# Mutations at the interface of a nanobody with a SpoIIAA-like protein

Target, a SpoIIAA-like protein from Leptospira: MIIFQCPTAVTEYQEDKKIVVLTQTGKNTGASLRDSLDKGVEALIQNKAVKWLSDNRNMGTHTAEDVEWVNNDWTPRAIKAGWKKWALVQPQSALSAMSEKNLVDFFATNGIEVKIFETPEEGFKWLESV

Starting nanobody, numbered sequentially: QVQLVESGGGLVQPGGSLRLSCAASGITFSIPLYGWYRQAPGKQRELVARSIGGIITDYADSVKGRFTISRDNDKSTVYLQMNSLKPEDTAVYYCNIVGTDWSTLDFRPSWGQGTQVTVSS

Predicted complex (target, then binder):
């Protein structure tokens, strides 16, 4: 079920799998970024879900204000919402080994297991197995 | 590049107080993730206190009610207020800040060199 949609983002809740899905296309900024992310957290809370897939294959850059809000406001609320598993879909070449390690370590410290995939199909397969 | 300098350590008697500071440079905005860790001789580094945005704050059980983590974004500084100090708090204390960039997924940790805290009579 689509729970938020704009030109740059679609947030879905897949009720049968209990997975929040965020697809970002182009520059998802400002109100659309915040709404797309907040609807995902609402779905985690309302459904007692713990699994999130981000399809970032076509995502653009974020502003400094967006990054600050995500870091200081959204991230702690998402962690408190019970988020535990994150399938991150990106091109394999988009992230250096060191950046991947830092990302994985940050989220692991906060109780969230992160895995990176090239396709949504691989990400869903993993999320359904855990 | 983020650089961290800890200060405020020293020798203190049991029951005393110290305030550790961690001055950060190379940061353009607020400090989203910050923490203090400690390492006593022969032991592994352990979490003392950590905060995300000031909204989630975790303390080690051994320091709850005695230590308080905080930040001052205008000064790019993280603090650890340590009250009611005990000999078992003796360790090198390290500041940790994680710079996060969601556009590039860069979650680079930065660590200070450490400041010695010694609690003894």

All structures and binding effects were computed and would need confirming by experiment.

## CDR1 and CDR2 against the target helices

The first design made L33->H in CDR1, where leucine lay against target F106. The binder ended up with better predicted binding and became the incumbent. H33 still met F106, perhaps with a favorable pairing of rings, while binder F29 lost contact with target A64.

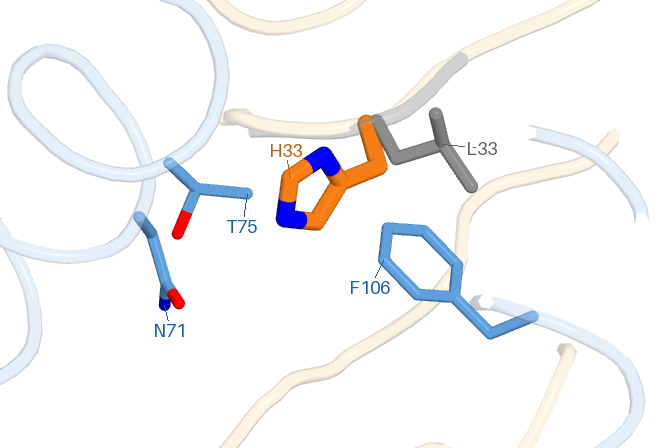
L33->H with target N71, T75 and F106 (old side chain gray, new orange, target blue). Here and below, any dashes link polar atoms that lie close in one sampled model; the discussion ignores those that don't recur across predictions.

Next came F29->T and R50->S, at residues that grazed target E68 and hydrogen-bonded to target N110, respectively. Modelled in complex, the variant seemed a weaker binder than the incumbent. T29 still grazed E68, but S50 made no lasting contact, suggesting that serine was too short to replace arginine.

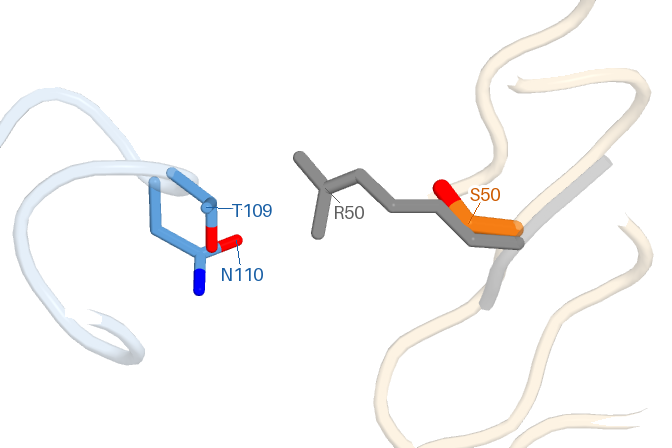
R50->S with target T109 and N110.

R50->G removed the same hydrogen-bonding side chain, while V98->Y enlarged a CDR3 residue resting on target F106. If both were made, binding was predicted to be severely compromised. No reliable complex emerged, leaving their contributions unresolved.

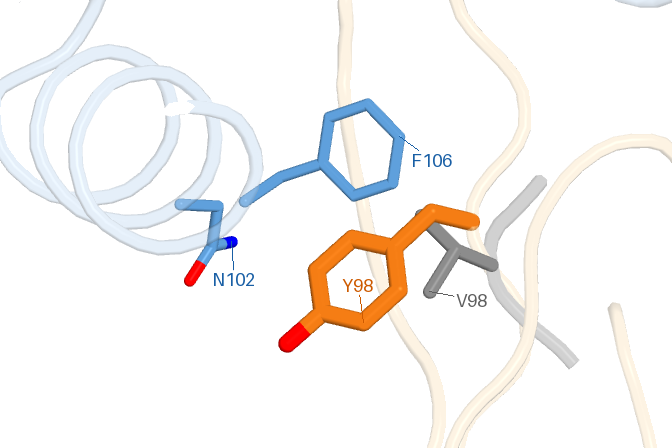
V98->Y with target N102 and F106.

R50->E and V98->S again changed the partners of target N110 and F106. The variant's modelled grip loosened greatly, and its placement was uncertain. Charge reversal and the loss of a nonpolar contact were both plausible causes.

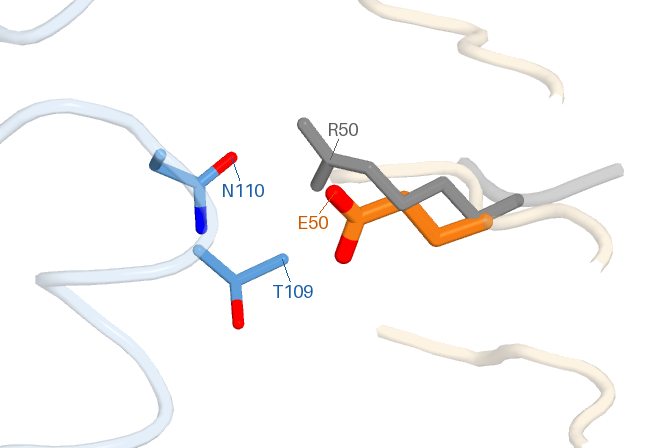
R50->E with target T109 and N110.

S30->E replaced a hydrogen-bond partner of target E68, and H33->A removed the ring beside target F106. Incorporating them sharply reduced predicted affinity. No dependable structure resulted, but repulsion between glutamates or lost packing could have contributed.

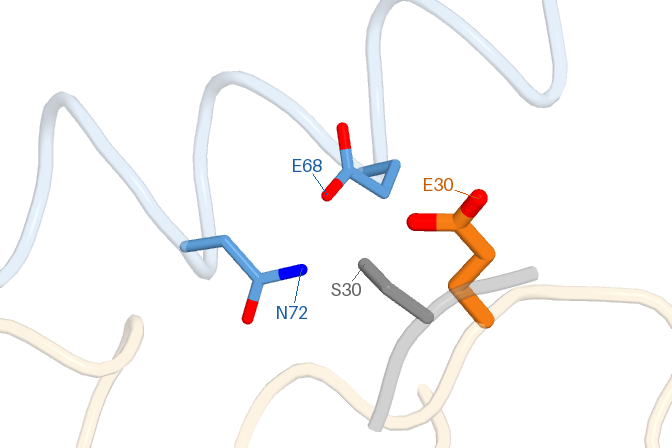
S30->E with target E68 and N72.

## CDR3 and the helix bearing target F106

V98->L, beside target F106, was paired with F107->Y, whose original ring nestled among target N102, L103, F106 and F107. The pair probably left the binder holding far less tightly, by prediction. Its contacts could not be assigned, though either larger side chain might have crowded the helix.

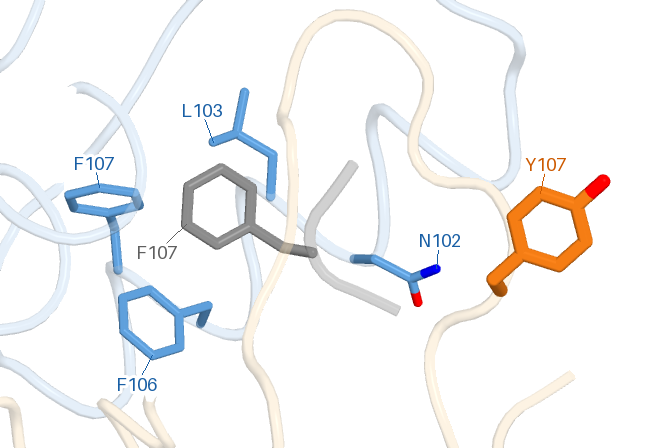
Binder F107->Y, overlaid on the incumbent's pose, with target N102, L103, F106 and F107.

V98->L was then combined with R108->P, at a residue that only brushed target N102. The binder ended up with far worse predicted binding and no trustworthy placement. The shared leucine was a suspect, although proline could also have distorted CDR3.

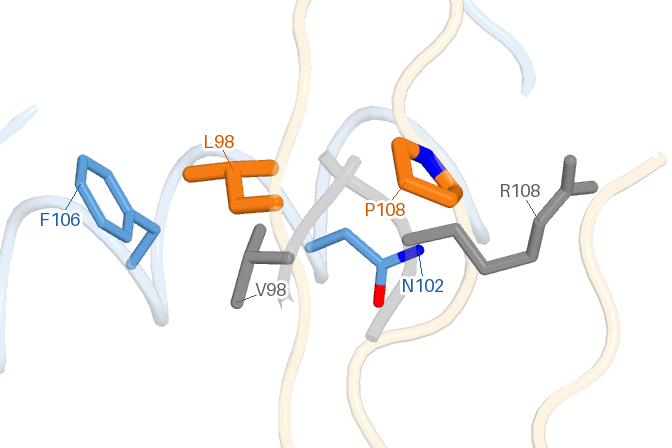
V98->L and R108->P with target N102 and F106.

T104->V changed a marginal neighbor of target L95, and F107->I replaced the binder's ring against the helix. In the model, this variant appeared a much weaker binder. Its position was unresolved, but isoleucine may have fitted poorly where a flat ring had met two target phenylalanines.

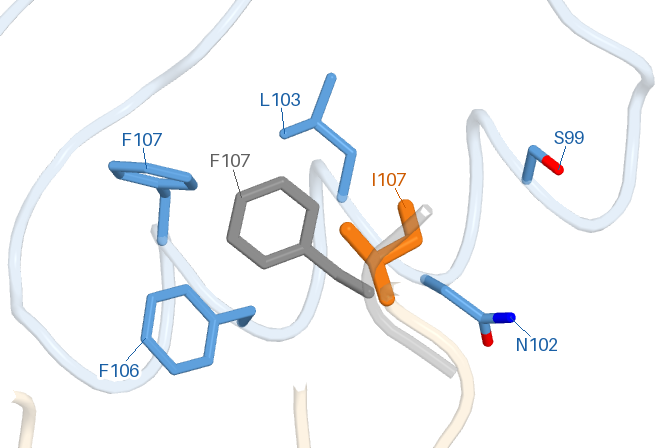
Binder F107->I, overlaid on the incumbent's pose, with target S99, N102, L103, F106 and F107.

F107->L replaced that ring again, alongside I52->L at a contact with target P76. Were both made, binding would be expected to suffer heavily. The complex was again uncertain, consistent with a need for an aromatic residue at binder position 107, though neither aliphatic replacement was tested alone.

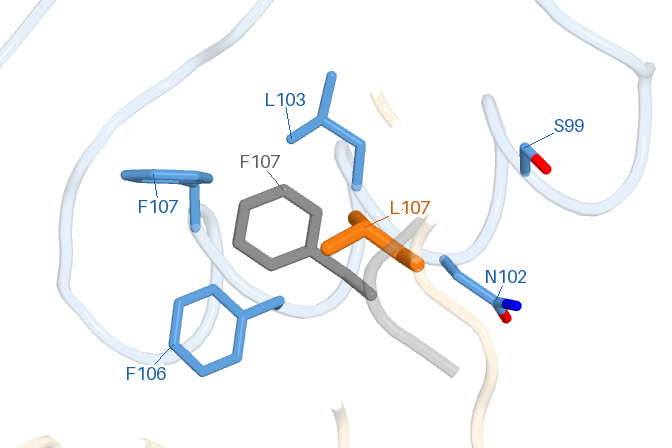
Binder F107->L with target S99, N102, L103, F106 and F107.

F107->Y alone added a hydroxyl to the same ring. The predicted grip neither tightened nor loosened appreciably, and the incumbent stayed. Tyrosine kept the ring's contacts, and binder H33 gained target N71. Binder T100 and W102 lost hydrogen bonds to N71, and W102 parted from target W86. This tolerance pointed to V98->L as the main liability in their earlier pairing.

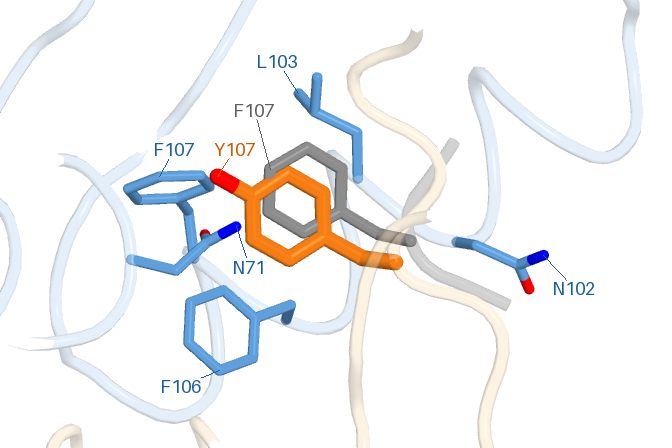
Binder F107->Y with target N71, N102, L103, F106 and F107.

## CDR3 and the target loops and strands

S103->G removed a hydrogen bond to the backbone of target H62, while R108->Y changed the residue skimming target N102. Incorporating both reduced computed affinity. G103 scarcely reached target M59 and H62, and Y108 had no stable partner. New contacts from binder H33 and T100 to target N71, and binder D106 to target S99, apparently did not offset the lost bond or glycine's added flexibility.

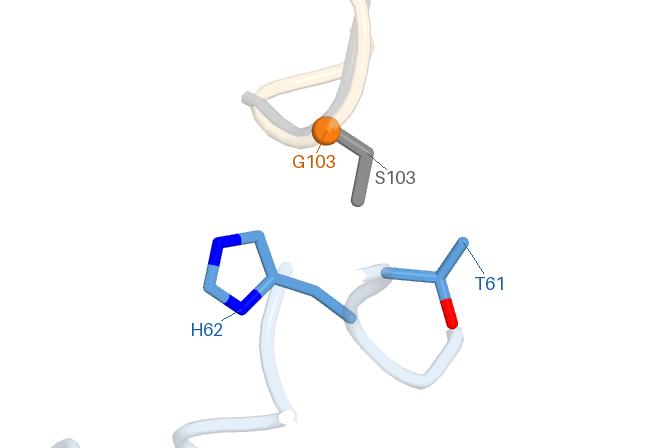
S103->G with target T61 and H62.

V98->Y and S103->H enlarged the partners of target F106 and H62. The prediction was that they left the binder attached less tightly. Y98 still touched F106, whereas H103 leaned on target T61 without the backbone hydrogen bond. That loss may again have mattered, although tyrosine's bulk could not be excluded.

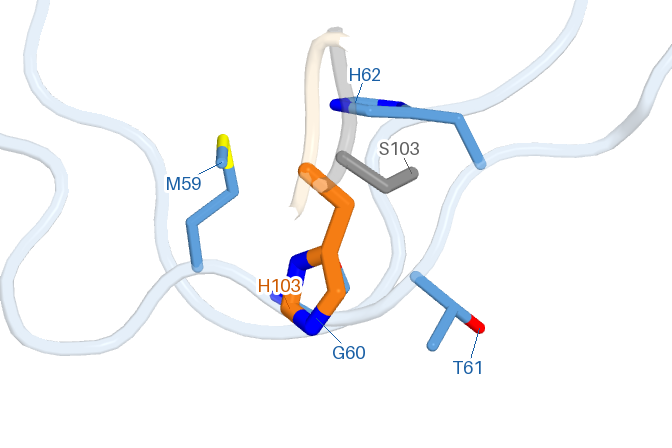
S103->H with target M59, G60, T61 and H62.

D101->E and R108->Y altered residues in glancing contact with target V67 and N102, respectively. The binder ended up far worse in predicted binding and could not be placed reliably. Such light original contacts did not explain the drop.

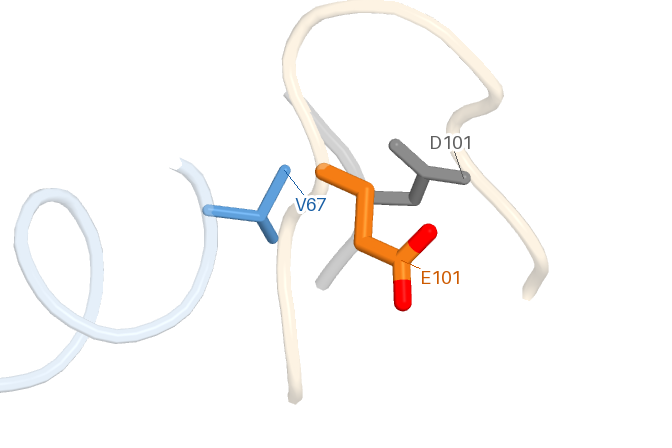
D101->E with target V67.

V98->I, beside target F106, came with L105->F, where leucine touched target L88 and L95. Modelled with the target, this variant seemed a stronger binder, and both mutations joined H33 in the incumbent. I98 retained F106, while F105 spread across target M59, W86, L88, Q90 and L103. The ring probably filled this largely hydrophobic patch better, and isoleucine, unlike leucine, preserved valine's branching near the backbone. Neither effect was isolated.

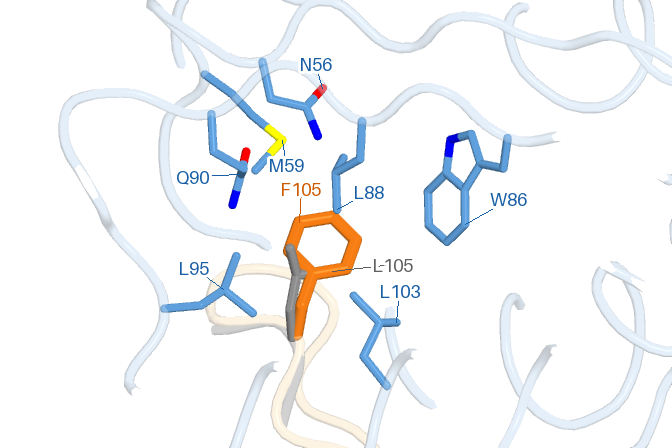
L105->F with target N56, M59, W86, L88, Q90, L95 and L103.

## CDR1 around target N71

P32->I replaced a proline lying against target N71, and Y34->R a tyrosine with no persistent target contact. With both made, predicted binding was greatly improved, and the pair was kept. I32 touched target N71, T75 and F106, whereas R34 only grazed target N72. Binder S30 gained side-chain and backbone hydrogen bonds to N71, and binder I55 reached target D73. Binder I52 left target P76, and binder R71 lost its bond to target N72. Broader packing and a backbone freed from proline were plausible explanations, though R34 may also have contributed.

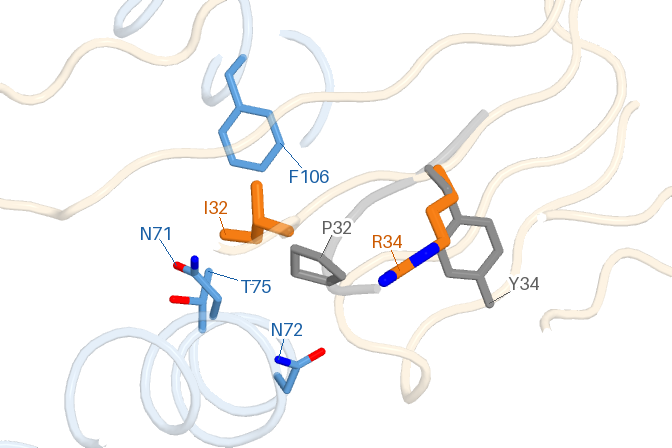
P32->I and Y34->R with target N71, N72, T75 and F106.

## The whole interface

The best design carried P32->I, L33->H, Y34->R, V98->I and L105->F. Its complex was modelled with confidence, and its predicted binding far exceeded that of the start.

Final sequence: QVQLVESGGGLVQPGGSLRLSCAASGITFSIIHRGWYRQAPGKQRELVARSIGGIITDYADSVKGRFTISRDNDKSTVYLQMNSLKPEDTAVYYCNIIGTDWSTFDFRPSWGQGTQVTVSS

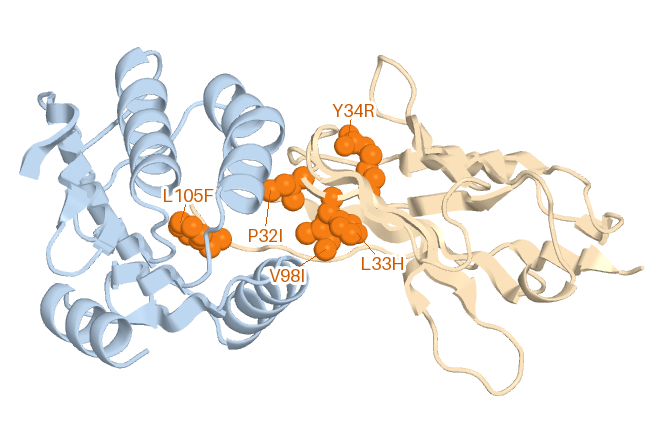
The final complex, with the target pale blue, the binder pale orange and mutated side chains as orange spheres.

The predictions favored an aromatic CDR3, with W102 against target V70, W86 and F107, F105 on the patch around target L88, and phenylalanine or tyrosine at binder position 107. Branched nonpolar side chains at binder positions 32, 52 and 98 surrounded target F106, while binder I55 and I56 covered target P76. Histidine was preferred to leucine at binder position 33, although it was not among the final contacts.

Favored polar contacts ran from binder S30, T100 and W102 to target N71, and from binder R50 to target N110. The predictions argued against leucine at binder position 98 and, on evidence from paired mutations only, against aliphatic residues at 107, glutamate at 30 or 101, and replacing R50, S103 or R108.